# Nanobody mutations against a bacterial HMA domain

The target is the heavy-metal-associated (HMA) domain of a protein from a Pseudomonadota bacterium. The binding site spans two helices and their adjoining loops, mixing hydrophobic and charged side chains.

Target sequence: MRAVVIAISGMNNAAVARSVRSALELIRGVQDVEVRPQSAEAHVRFDPELVDDWQLCRAVQAVGCRGELRT

Starting nanobody (VHH): QVQLQESGGGLVQPGGSLRLSCAASGLISSLNFMSWYRQAPGKERELVATTNASGTDIQYADSVKGRFTISRDNAKNTVSLQMNSLKPEDTAVYYCNLFQFAGGEWSSYWGQGTQVTVSS

All structures and binding effects here are computed, and however plausible, none has been measured. Numbering is sequential along each chain, with no antibody scheme. Residues belong to the nanobody unless marked as the target's. Each mutant is built on and compared with the incumbent, the best design so far.

## 1. F33->Y and F101->W

F33 in CDR1 packs against target R58 and Q61, and F101 in CDR3 against target L26. Predicted binding is essentially unchanged, so the incumbent stays. Y33 keeps only target R58, while W101 still covers target L26. T50 loses its hydrogen bond to target R58, and D57 its salt bridge. Retaining aromatic rings may preserve enough packing.

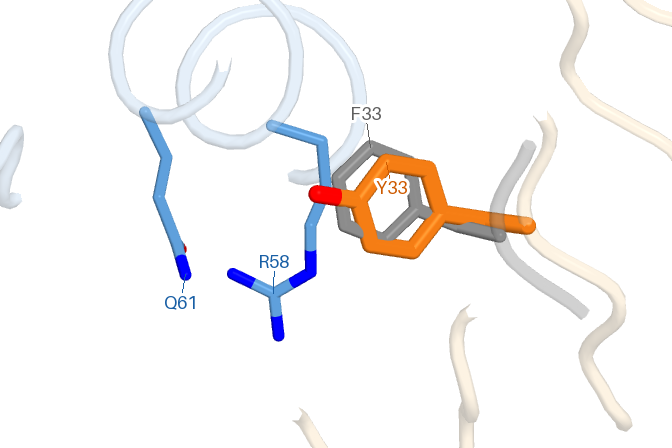
F33->Y beside target R58 and Q61, with the old side chain gray, the new one orange and target residues blue. In every panel, a dashed line is a polar contact in that particular model; the text goes by what most predictions agree on, which may be fewer bonds.

## 2. D57->Q and F99->I

D57 in CDR2 forms a salt bridge with target R58 and hydrogen-bonds to target Q61. F99 in CDR3 lies against target I27, Q55 and R58. The predicted effect is strongly negative, and no reliable binding mode emerges. Losing the charge, the broad ring or both could be responsible.

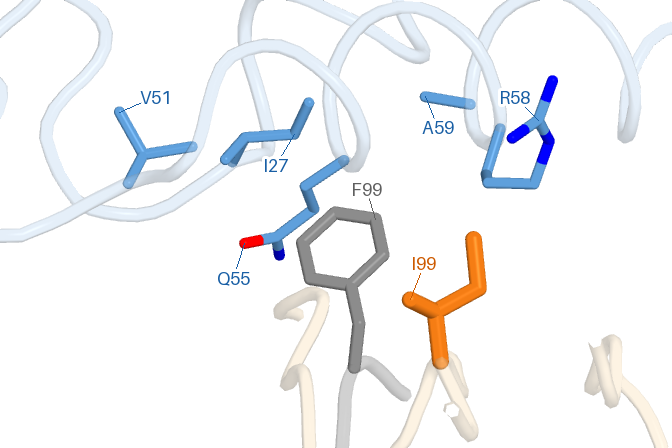
F99->I with target I27, V51, Q55, R58 and A59.

## 3. G104->E and S107->D

In CDR3, G104 grazes target L26 and S107 grazes target R28. This mutant is predicted to bind more weakly. E104 stays peripheral, and D107 gains a salt bridge with target R28. The contacts do not explain the loss, though exposed ion pairs often barely repay the cost of shedding water.

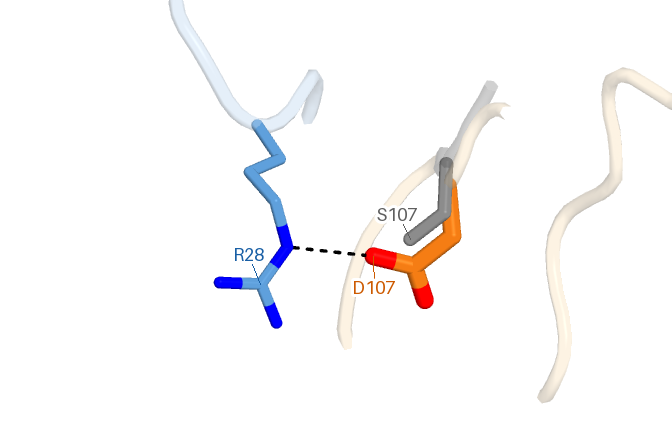
S107->D beside target R28.

## 4. T51->E and E105->D

T51 in CDR2 only brushes target R58, as E105 in CDR3 does target L26 and R28. Predicted binding is reduced. E51 finds no lasting partner and D105 remains marginal. D57 gains packing on target Q61, but its salt bridge to target R58 disappears, as does that of framework R45 to target D52. The cost may therefore be indirect.

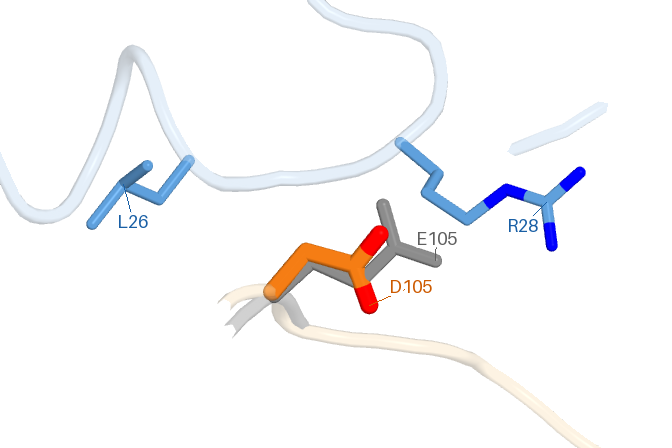
E105->D with target L26 and R28.

## 5. T50->R and D57->T

T50 in CDR2 packs on target W54 and R58 and hydrogen-bonds to the latter. D57 engages target R58 and Q61. The pair is predicted to impair binding severely, leaving the nanobody's placement uncertain. Adding a positive charge and removing a negative one beside the target's arginine plausibly creates repulsion.

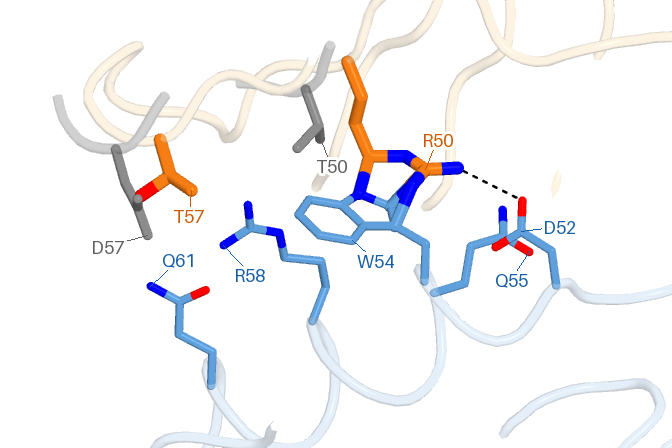
T50->R and D57->T with target D52, W54, Q55, R58 and Q61.

## 6. F33->E and T50->E

F33 rests on target R58 and Q61, and T50 on target W54 and R58. Predicted binding is greatly reduced, with no dependable model of the complex. Although glutamate complements arginine in charge, these carboxylates would replace packing surfaces and might repel nearby D57.

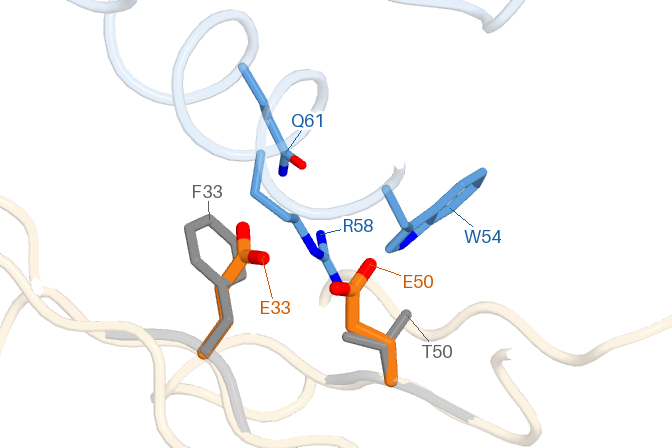
F33->E and T50->E, overlaid on the incumbent's pose, with target W54, R58 and Q61.

## 7. G104->Y and S108->R

G104 makes glancing contact with target L26, while S108 in CDR3 hydrogen-bonds to target Q55. The mutant is predicted to bind far more weakly and cannot be placed with confidence. Arginine may be too large for the serine's space, although a contribution from tyrosine cannot be excluded.

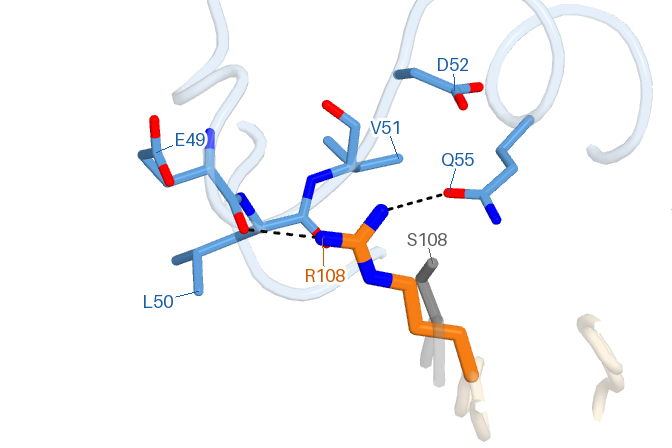
S108->R with target E49, L50, V51, D52 and Q55.

## 8. F99->V and S107->N

F99 spans target I27, Q55 and R58, and S107 sits at the fringe of target R28. The predicted effect is sharply negative, and the binding mode is unresolved. As in mutant 2, a smaller branched side chain replaces F99, suggesting that hydrophobicity without the ring's reach is insufficient. Neither mutant isolates that mutation.

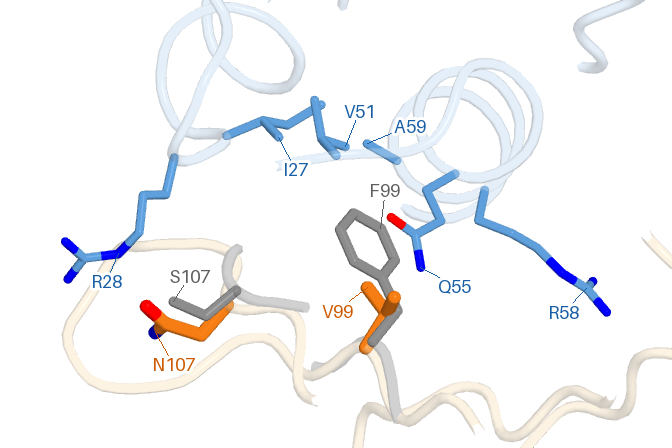
F99->V and S107->N, overlaid on the incumbent's pose, with target I27, R28, V51, Q55, R58 and A59.

## 9. F33->Q and D57->T

F33 and D57 both contact target R58 and Q61, through packing and polar bonds respectively. Together the mutations are predicted to impair binding heavily, and no trustworthy arrangement results. Removing ring and carboxylate at once probably leaves this patch with too little support.

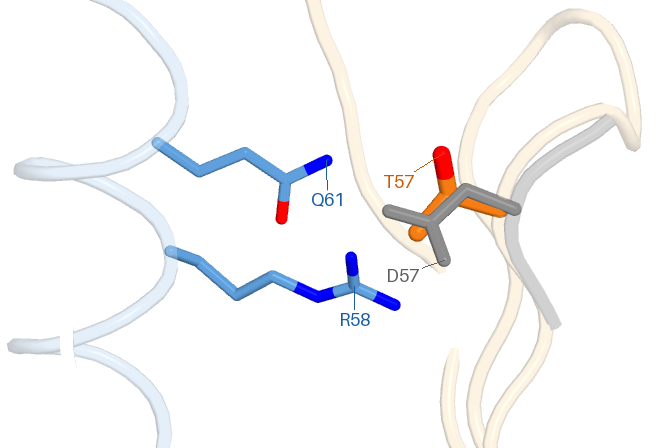
D57->T, overlaid on the incumbent's pose, with target R58 and Q61.

## 10. T50->N and G104->E

T50 touches target W54 and hydrogen-bonds to target R58, while G104 skims target L26. Predicted binding is improved, and this mutant becomes the incumbent. N50 gives up packing but keeps the hydrogen bond, and E104 stays marginal. D57 adds a backbone hydrogen bond with target R58, while R45 loses its salt bridge to target D52. A better polar fit around the target's arginine may explain the gain, though either mutation could contribute.

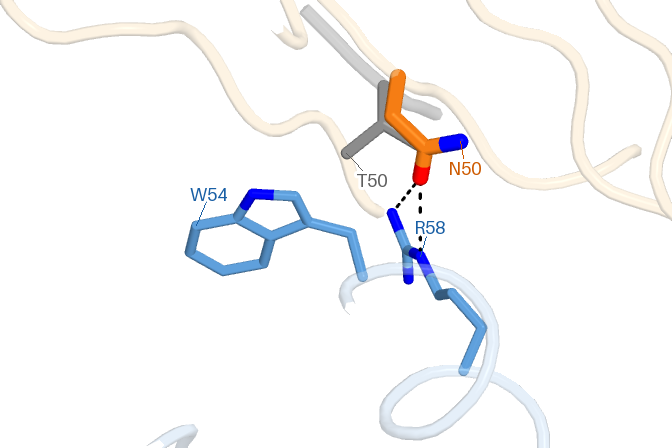
T50->N with target W54 and R58.

## 11. F101->Q and W106->I

F101 covers target L26. W106 in CDR3 packs against target I27, A59 and A62, and its backbone hydrogen-bonds to that of target L26 and R28. The predicted effect is strongly negative, with no credible docking geometry. Losing both rings probably strips the hydrophobic patch of cover and may unsettle the backbone pairing.

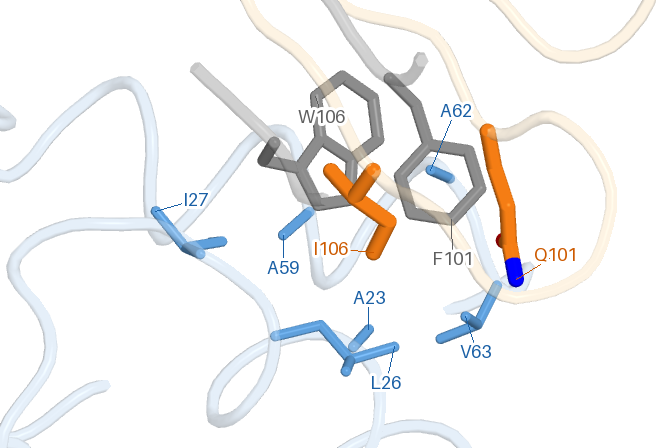
W106->I and F101->Q with target A23, L26, I27, A59, A62 and V63.

## 12. A53->V and S107->T

A53 in CDR2 has no persistent target contact, and S107 just reaches target R28. The mutant is predicted to bind more tightly and takes over as incumbent. V53 remains off the interface and T107 only grazes target R28, so contacts offer no explanation. These beta-branched residues might steady their loops.

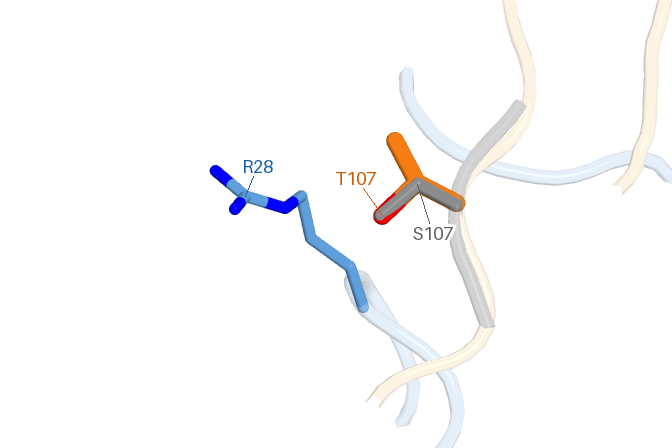
S107->T beside target R28.

## 13. N50->L and F101->L

N50 hydrogen-bonds to target R58, and F101 rests on target L26. Predicted binding is much reduced. L50 packs on target R58 without bonding, and L101 loses steady contact altogether. Q59 gains a hydrogen bond to target R58, but D57's backbone bond and F99's packing there vanish. Leucine may reach too little at 101, disturb the arginine's surroundings at 50, or both.

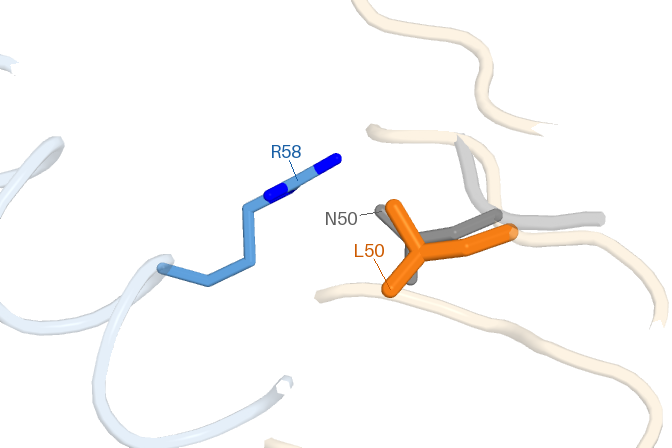
N50->L beside target R58.

## 14. E105->L and S108->A

In the incumbent, E105 packs on target R28 and forms a salt bridge with it, while S108 hydrogen-bonds to target Q55. The pair is predicted to impair binding. L105 packs on target L26 and R28, and A108 merely brushes target L50, V51 and Q55. At target R58, a hydrogen bond from Q59 replaces D57's backbone bond. The new packing apparently fails to offset the lost polar contacts.

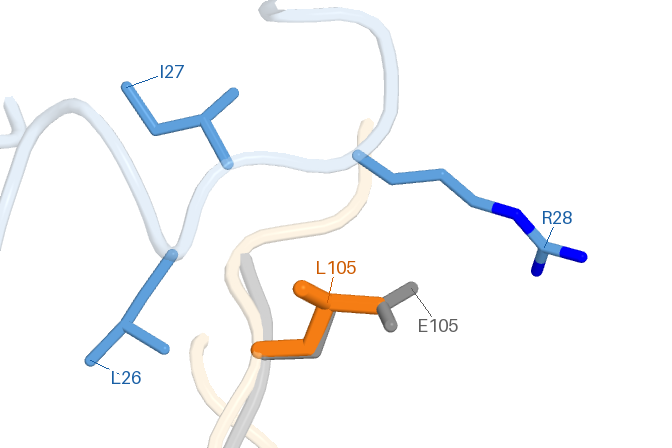
E105->L with target L26, I27 and R28.

## 15. E104->Q and E105->I

E104 lies at the edge of target L26, and E105 pairs with target R28. The predicted effect is positive, making this mutant the incumbent. Q104 stays peripheral, while I105 packs on target I27 and R28. F33 gains packing on target Q61. At target R58, N50 trades its hydrogen bond for packing, and D57 loses its salt bridge and backbone bond.

Nonpolar contact or reduced negative charge may outweigh these losses. The result also suggests that mutant 14 suffers from losing S108's hydroxyl, although leucine and isoleucine need not fit alike.

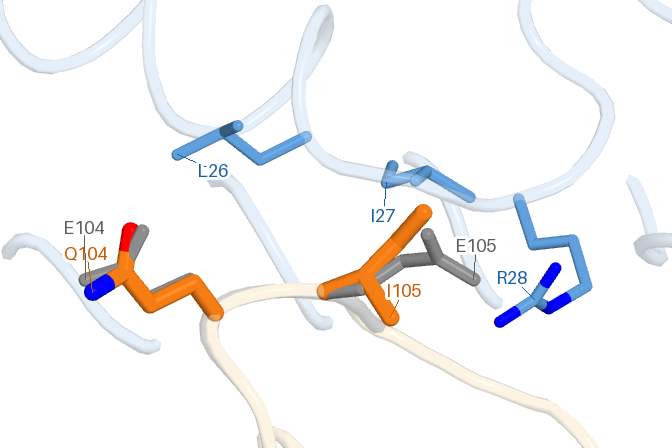
E105->I and E104->Q with target L26, I27 and R28.

## 16. F33->H and F101->W

F33 now packs against target R58, Q61 and A62, and F101 against target L26. Predicted binding is about the same, and the incumbent stands. H33 retains only target R58, and W101 keeps target L26. N50 shifts its packing from target R58 to target W54, which Q59 also contacts, and D57's salt bridge returns. As in mutant 1, aromatic replacements seem tolerated.

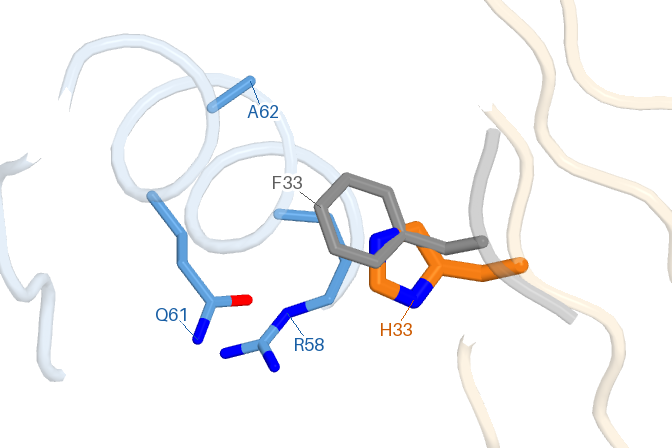
F33->H with target R58, Q61 and A62.

## 17. F99->L and F101->W

F99 packs across target I27, Q55 and R58, with F101 on target L26. This mutant is predicted to bind much more weakly. L99 keeps target Q55 and R58 but misses target I27, while W101 holds target L26. Since F101->W appears in two neutral mutants, the shorter reach of L99 is the likelier cause.

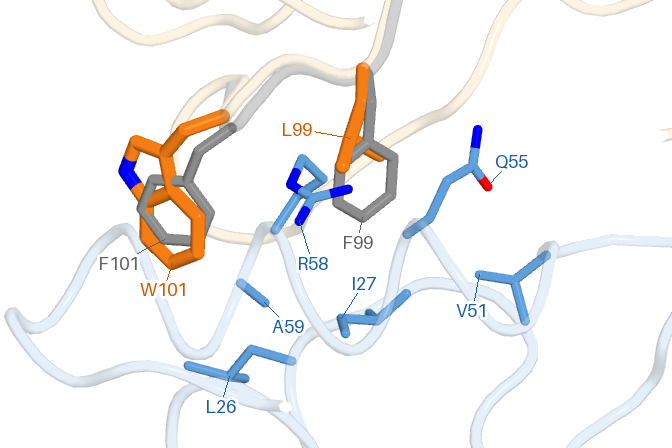
F99->L and F101->W with target L26, I27, V51, Q55, R58 and A59.

## The final design and what the target favors

Mutant 15 is the overall best, carrying T50->N, A53->V, G104->Q, E105->I and S107->T. It is predicted to bind far more tightly than the start, with a confidently modelled interface.

Final nanobody: QVQLQESGGGLVQPGGSLRLSCAASGLISSLNFMSWYRQAPGKERELVANTNVSGTDIQYADSVKGRFTISRDNAKNTVSLQMNSLKPEDTAVYYCNLFQFAGQIWTSYWGQGTQVTVSS

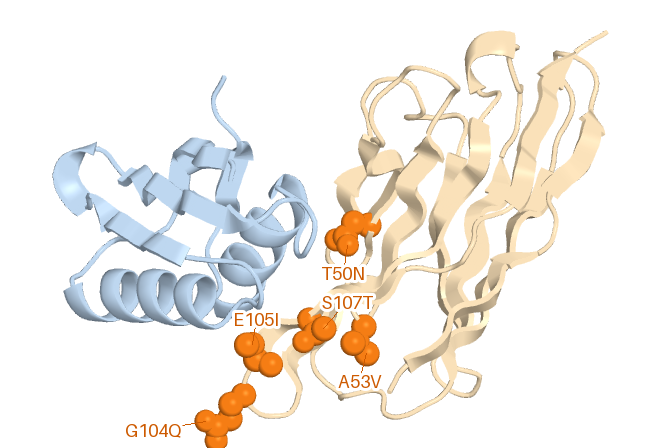
The final complex, with the target pale blue, the nanobody pale orange and side chains that differ from the start as orange spheres.

Because the mutations come in pairs, preferences at single positions are inferences. The predictions favor an aromatic CDR3: F99 bridging target I27, Q55 and R58, W106 covering target I27, A59 and A62, and phenylalanine or tryptophan at 101 on target L26. Beside target R28, they favor isoleucine at 105 and threonine at 107, which hydrogen-bonds to it in the final model.

Around target R58 and Q61, the favored set is an aromatic ring at 33, a compact polar residue at 50 and aspartate at 57. Small, polar S108 joins N97 in hydrogen-bonding to target Q55. Framework Y37 and L47 meet target D52 and W54 respectively, though these and N97 are untested.

The predictions argue against replacing the interface rings with non-aromatic residues, putting long charged side chains at 50 or 108, and adding acids merely because the target offers arginines. Broad packing appears to matter more here than extra salt bridges.